# Reshaping a nanobody against holo-[acyl-carrier-protein] synthase

The target was holo-[acyl-carrier-protein] synthase from Leptospira interrogans serogroup Icterohaemorrhagiae serovar copenhageni, and the binder was a nanobody. Every structure and binding outcome here was computed, not measured.

Target sequence: MKISVGNDIVENSRIRDLLEKHGDRFLKRVFSESEREYCSNRKDPIPHLSGRFCVKEAFIKAIEPGDHVILDMREIELFGKEFGKKELVLHGKSKELFLTKGYSGCSVSISHAENYSTAVVVLYKE

Starting nanobody: QVQLVETGGGLVQPGGSLRLSCTASGFNISKHPLTWYRQAPGKQRELVAVIGSSGDYQNYTDSVRGRFTISRDNTKNMVYLQMNSLKPEDTAVYYCNVNVSPSWGQGTQVTVSS

A model of the two together, with the target as the first chain:
Amino acid sequence: MKISVGNDIVENSRIRDLLEKHGDRFLKRVFSESEREYCSNRKDPIPHLSGRFCVKEAFIKAIEPGDHVILDMREIELFGKEFGKKELVLHGKSKELFLTKGYSGCSVSISHAENYSTAVVVLYKE
Amino acid sequence: QVQLVETGGGLVQPGGSLRLSCTASGFNISKHPLTWYRQAPGKQRELVAVIGSSGDYQNYTDSVRGRFTISRDNTKNMVYLQMNSLKPEDTAVYYCNVNVSPSWGQGTQVTVSS
């Protein structure tokens, strides 16, 4: 089995600042409609947005798209219960690259603290 | 080779029901989340529903919540979309998707019309 790993960490306040400065424009650029619906239904959306932002960044680090490819973060979606297993669904160019590089699966983990959110993405081929 | 085949579409009257099937071959569906999408004429493909690999969670776009139910049978390598209380705006070609499928299938046409 061959693996590639990406991780990311972000201050929750950075995501809060982006949301305050740019509002819907930030949300629509980074998050899918499904992700925005999920997060807007949370009591405090910031950790959930921050975690999903980390997932997208971790995926991009793991997939290593190269200097000629810019991926649409909305194509890298996190699904799952608030407490429980999380899974990635890939679309568009992000999915195409995943398959072209020969990956057969992925795993993701996300964590929140008061001031930080982090994610790890593992891509694997058998 | 990895393939997904959509079946179960058809012509129904408003308020009717259809059950769509997504049949997987070339891989074990039990390790993958699966998503249903639909594409109406002249519109972009949109998410309809998602189900986790074990079936422990599902989610739906707001326009179908309460009317559609996604489910899976991992022993048969299949995922289903039960569509109840169908409306004309549900008319579309329906597709299933998984991260390891290299292309969209042909889809299955659902037409809701009087």

Numbering runs sequentially along each chain, not by an antibody scheme. The starting design lay across the target's strands. In CDR2, V50 and Y57 rested against target F79, while S53 hydrogen-bonded to target E87. P33 in CDR1 sat on target E87 and V89, and framework Y37 met target H91. CDR3 made hydrogen bonds to the backbone of target L88 and L90 and to K95 on a target helix.

Each round made replacements in the current lead, initially this starting design, and was judged against it. Only replacements that produced a new lead were carried forward.

## Round 1: T35D and Y57P

T35 in CDR1 only grazed target V89, while Y57 lay against target F79, G80 and K81. Predicted binding after these replacements was sharply reduced.

P57 kept the same neighbours, and binder D56 even gained a salt bridge to target K81. Proline offers less surface than tyrosine and constrains the backbone, which may have outweighed that gain. D35 also put a charge near hydrophobic target V89.

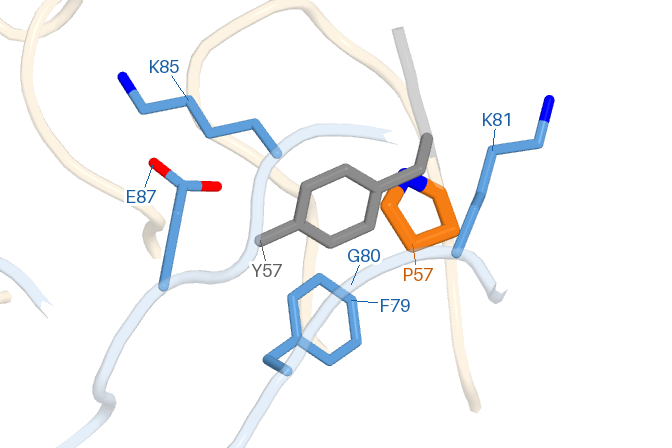
Y57P near target F79, G80 and K81, with the old side chain gray, the new one orange and target residues blue. Throughout, dashed lines are the polar contacts of just the one model drawn; the discussion ignores those that don't recur across predictions.

## Round 2: S101A and P102G

In CDR3, S101 bonded to target K95 through both backbone and side chain, and P102 brushed target L99. The computed change in binding was a decrease.

Alanine, lacking a hydroxyl, kept only the backbone bond. That loss, or a loop loosened by glycine, could explain the result.

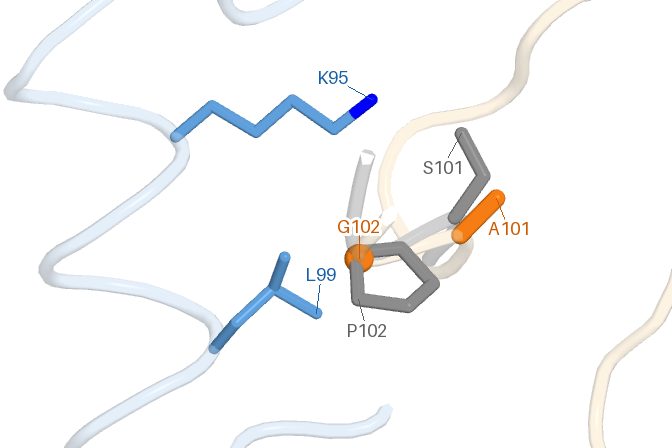
S101A and P102G beside target K95 and L99.

## Round 3: T35F and Y57I

T35 lay at the edge of target V89, and Y57 covered the target's F79 to K81 stretch. Afterwards, the predicted affinity was far lower.

No reliable pose emerged, so the new contacts are unknown. Crowding by F35 and loss of the ring at 57 are both possible causes.

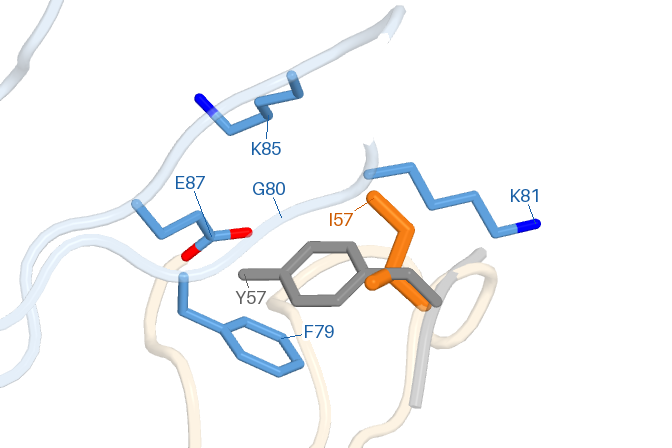
Y57I with target F79, G80 and K81.

## Round 4: Y57T and V100H

Y57 rested on target F79, G80 and K81, and V100 in CDR3 on target S104. In the model, this pair hurt binding.

Both new residues kept those partners, but binder S101 lost its backbone bond to target K95. The larger histidine may have nudged CDR3, while threonine offered less packing surface.

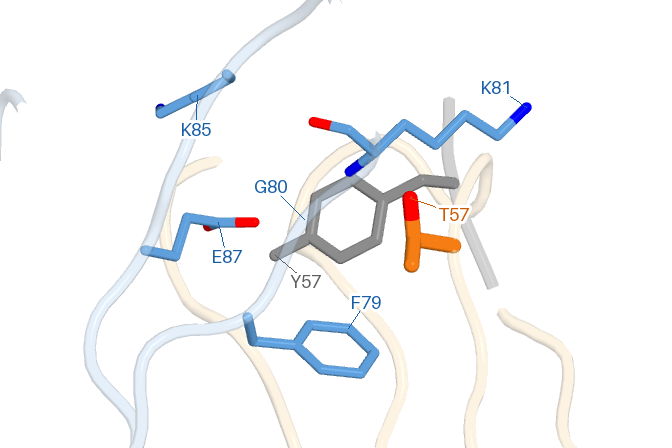
Y57T against target F79, G80 and K81.

## Round 5: P33V and Y57G

P33 touched target E87 and V89, and Y57 lay along target F79 to K81. For predicted binding, the replacements were very harmful.

V33 preserved proline's contacts, but G57 hardly reached target F79 and K81. Binder N59 moved against F79, apparently a poor substitute for a whole ring.

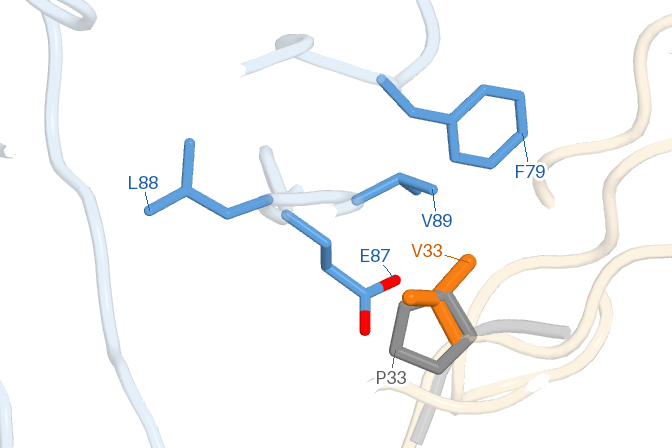
P33V beside target E87 and V89.

## Round 6: T35N and Y57K

T35 skimmed target V89, and Y57 sat against target F79, G80 and K81. Modelled binding fell steeply.

K57 reached the same residues, but a flexible, positive chain probably suits a patch containing target K81 poorly. N35 brushed target V89 and H91, and binder L47 took over from Y37 in packing against H91.

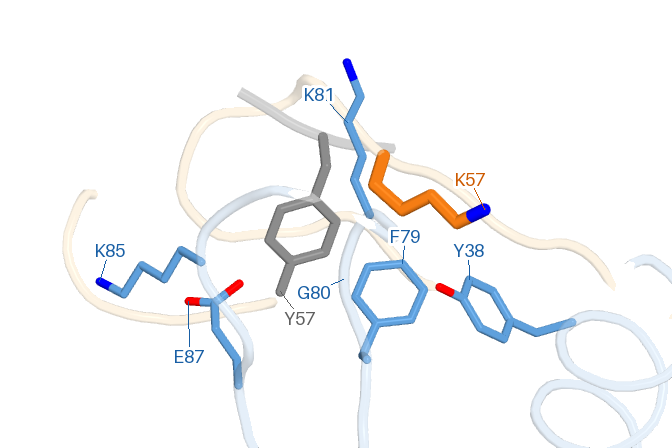
Y57K near target F79, G80, K81 and K85.

## Round 7: V50P and S53N

In CDR2, V50 touched target F79, and S53 held target E87 by backbone and side-chain hydrogen bonds. The predicted change was a large decrease in binding.

N53 leaned on E87 but kept only the backbone bond. P50 still met F79, although proline lacks a backbone NH and may have strained the binder's strand.

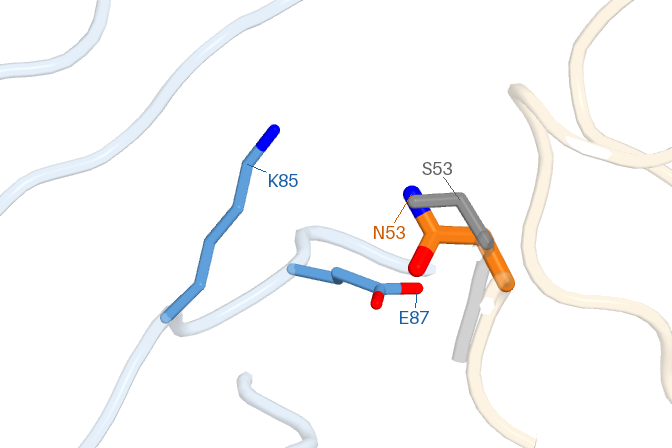
S53N beside target K85 and E87.

## Round 8: G52D and Y57W

G52 in CDR2 lay just within reach of target E87, and Y57 covered target F79 to K81. The computed affinity came out lower.

Tryptophan maintained the ring's contacts, whereas D52 placed a negative charge beside E87. Repulsion is a likely contributor, though tryptophan's bulk cannot be excluded.

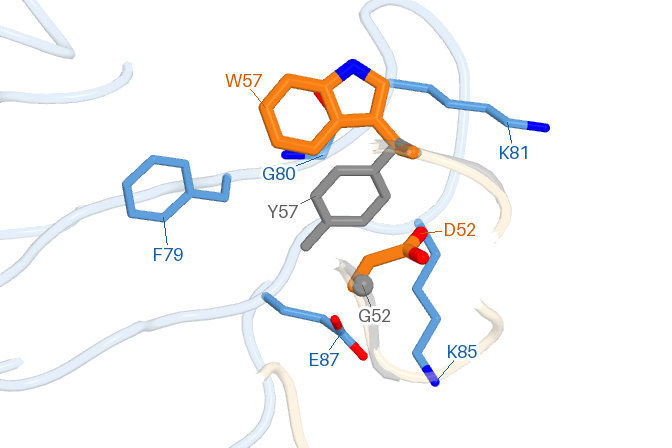
Y57W and G52D with target F79, G80, K81 and E87.

## Round 9: Y57K and N97G

Y57 contacted target F79, G80 and K81, while N97 in CDR3 hydrogen-bonded to target K95. These replacements badly hurt predicted binding.

The variant could not be placed with confidence. Removing a ring and a hydrogen-bonding side chain may have weakened two separate footholds at once.

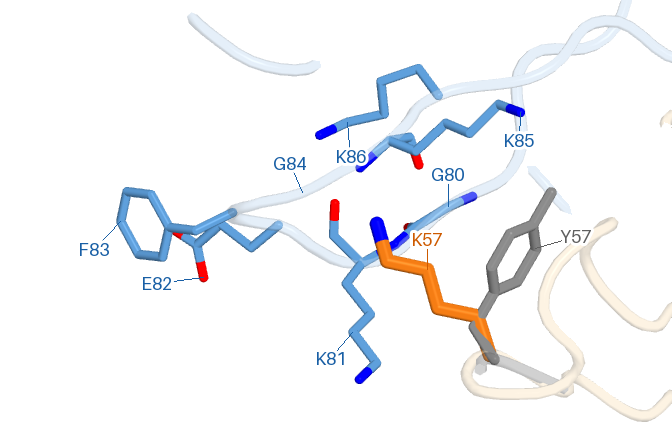
Y57K laid onto the earlier design's pose, near target G80, K81 and K85.

## Round 10: Y57P and S101F

Y57 lay on target F79 to K81, and S101 bonded to target K95. The pair proved strongly detrimental to modelled binding.

F101 retained only the backbone bond. As in round 1, P57 kept its neighbours and binder D56 formed a salt bridge with target K81, which again seemed insufficient compensation.

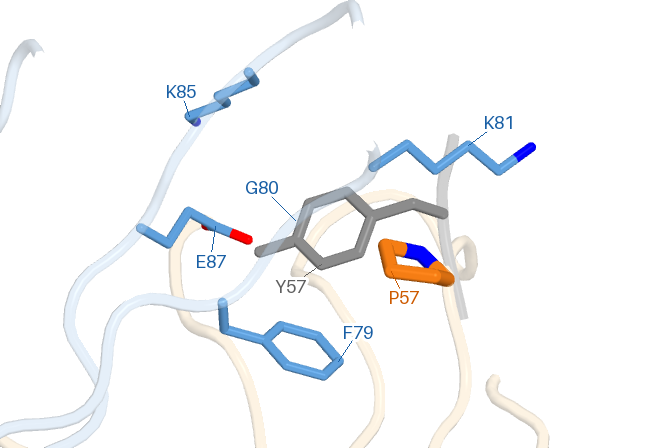
Y57P against target F79, G80 and K81.

## Round 11: Y57F and N97I

Y57 pressed against target F79, G80 and K81, and N97 bonded to target K95. Predicted binding was reduced.

F57 preserved the ring's contacts. I97 could only lean against K95, and binder V98 lost its backbone bond to that lysine too. The weakened polar network is the likelier explanation.

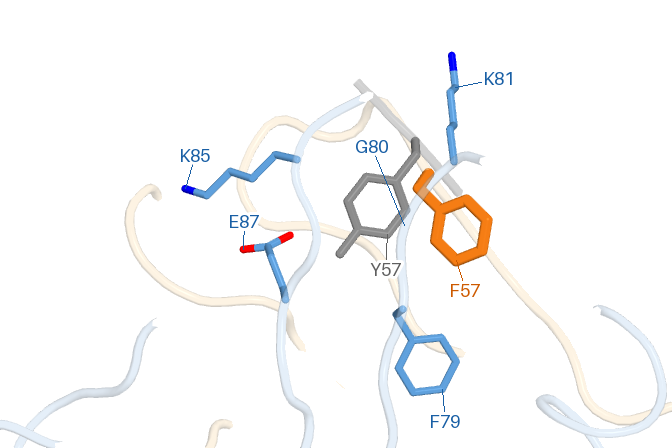
Y57F beside target F79, G80 and K81.

## Round 12: S53R and V100A

S53 hydrogen-bonded to target E87, and V100 rested on target S104. The computed change in binding was an increase, and this variant became the current lead.

R53 kept the backbone bond to E87, added a salt bridge with it, and hydrogen-bonded to target Y124 and the backbone of target C106. Arginine's length and multiple donors plausibly outweighed its closeness to positive target K85. A100 still touched S104, while binder P33 lost contact with target V89. The new bonds point to R53, but neither replacement was tested alone.

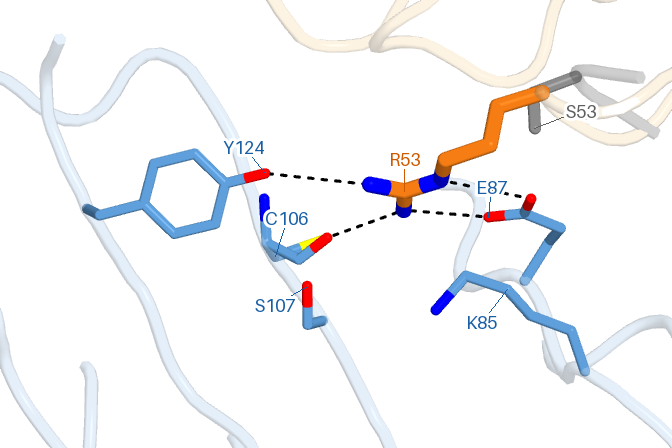
S53R among target K85, E87, C106 and Y124.

## Round 13: K31R and Y57F

In the current lead, K31 of CDR1 formed a salt bridge with target E126, and Y57 covered target F79 to K81. After both replacements, the predicted affinity was higher. They were carried forward alongside R53 and A100.

F57 extended its contacts to target E87, and binder R53 no longer pressed against target K85. R31 lay against E126 without the salt bridge. A better-seated ring may have helped, but the contacts do not settle which replacement mattered.

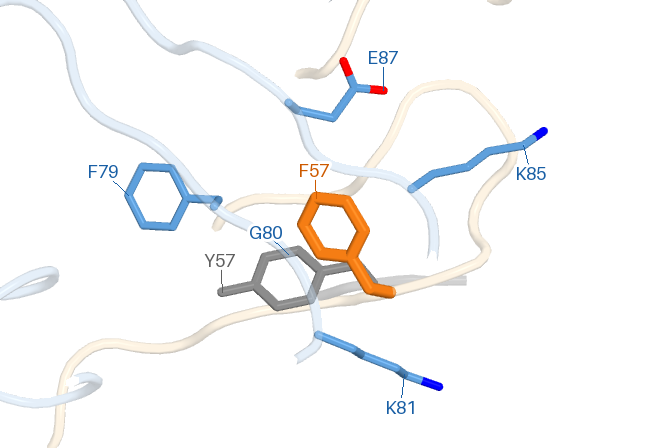
Y57F with target F79, G80, K81 and E87.

## Round 14: P33V and A100F

P33 sat on target E87, and A100 on target S104. The combination severely hurt computed binding.

No dependable pose was found. With histidine at 100 also part of a weaker prediction, space beside S104 may be limited, although losing P33 could have contributed.

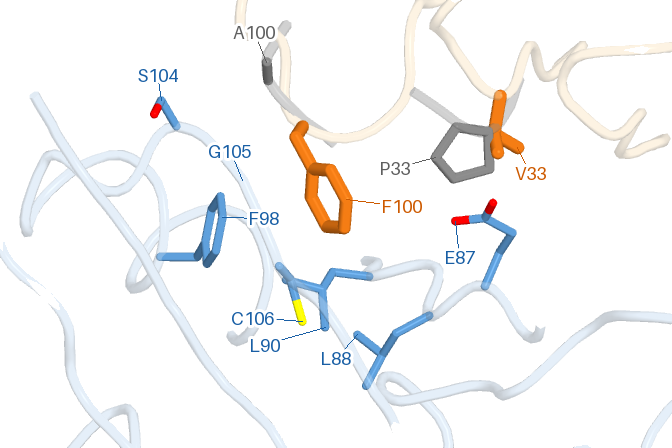
A100F and P33V near target E87, L90, F98 and S104.

## Round 15: P33K and V50I

P33 touched target E87, and V50 touched target F79. For predicted binding, these replacements were highly damaging.

Again the pose was uncertain. Lysine might seem a natural partner for E87, but binder R53 already paired with it, and proline may have been shaping CDR1.

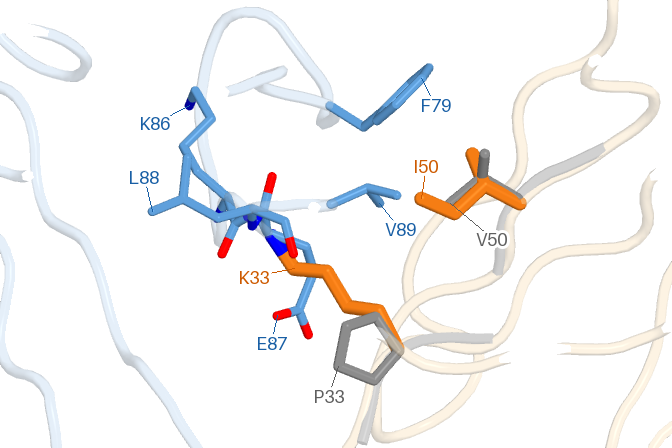
P33K and V50I laid onto the earlier design's pose, near target F79, E87 and V89.

## Round 16: R31K and P33V

R31 rested against target E126, and P33 against target E87. Modelled binding declined.

The restored K31 scarcely reached E126, while V33 touched both E87 and target V89. The extra contact evidently did not make up for a looser hold on E126 or, perhaps, the loss of proline's rigidity.

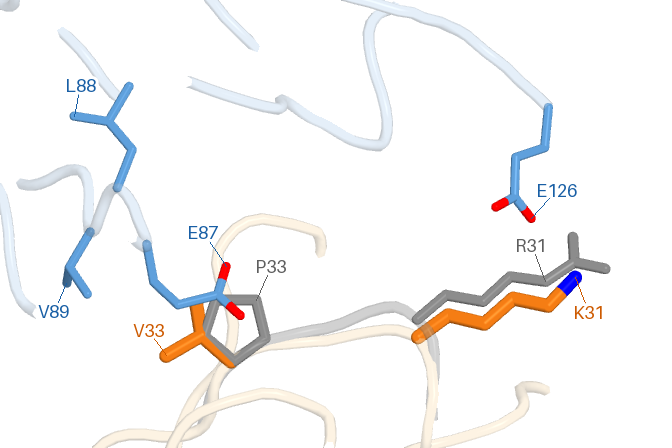
P33V and R31K with target E87, V89 and E126.

## Round 17: R31K and S101T

R31 contacted target E126, and S101 in the current lead bonded to target K95 through its backbone alone. The prediction showed a large drop in binding.

K31 left E126 and just grazed target Y124, while T101 kept the backbone bond. These modest shifts do not explain the size of the drop.

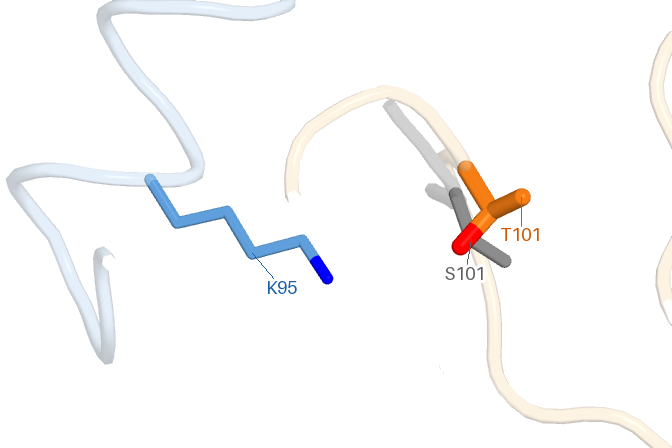
S101T beside target K95.

## Round 18: N59L and S101T

N59 in CDR2 lay against target F79, and S101 made its backbone bond to target K95. The expected affinity was much lower.

L59 touched F79 and target G80, and T101 kept its bond, but binder A100 came away from target S104. Since both S101T variants fared poorly, threonine's branch may disturb CDR3, though it was never isolated.

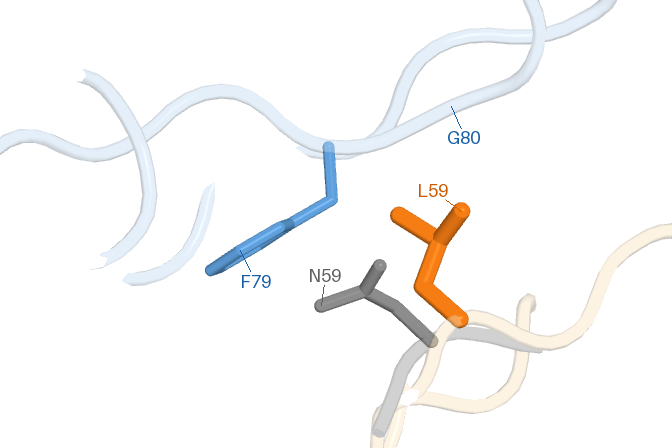
N59L near target F79 and G80.

## Round 19: F57K and N59L

F57 spanned target F79, G80, K81 and E87, and N59 touched F79. In the model, the pair greatly hurt binding.

K57 retained only F79, while L59 met F79 and target S34. Binder R53 lost its bond to target C106, and binder A100 left target S104. Such distant changes suggest that the whole nanobody shifted.

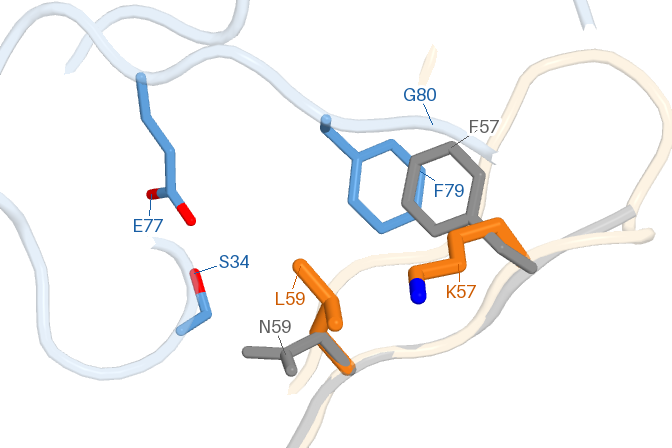
F57K and N59L, with the old binder laid onto the new pose, near target S34, E77, F79 and G80.

## What this target wants from a binder

The best design came from round 13 and carried K31R, S53R, Y57F and V100A. It had a confidently modelled interface and was predicted to bind far better than the starting design.

Final nanobody: QVQLVETGGGLVQPGGSLRLSCTASGFNISRHPLTWYRQAPGKQRELVAVIGRSGDFQNYTDSVRGRFTISRDNTKNMVYLQMNSLKPEDTAVYYCNVNASPSWGQGTQVTVSS

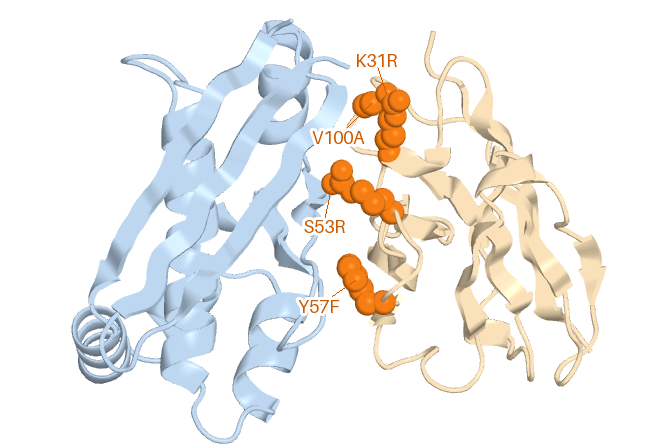
The final complex, with the target pale blue, the binder pale orange and side chains that differ from the start as orange spheres.

Because replacements came in pairs, each preference is an inference. The predictions favor arginine at binder position 53, bridging target E87, Y124 and the C106 backbone. They favor phenylalanine or tyrosine at 57, over target F79 to K81, with V50 and N59 also meeting F79. In CDR1, they favor R31 beside target E126 and proline at 33 on target E87.

In CDR3, the predictions favor a small residue at 100 against target S104, with N97 and S101 preserved beside target K95. N99, never varied, bonded to the backbone of target L88 and L90 in both the starting and final designs.

The predictions argue against non-aromatic residues at 57, an acid at 52 near target E87, proline at 50, bulk at 100 and replacements that cost hydrogen bonds to target K95.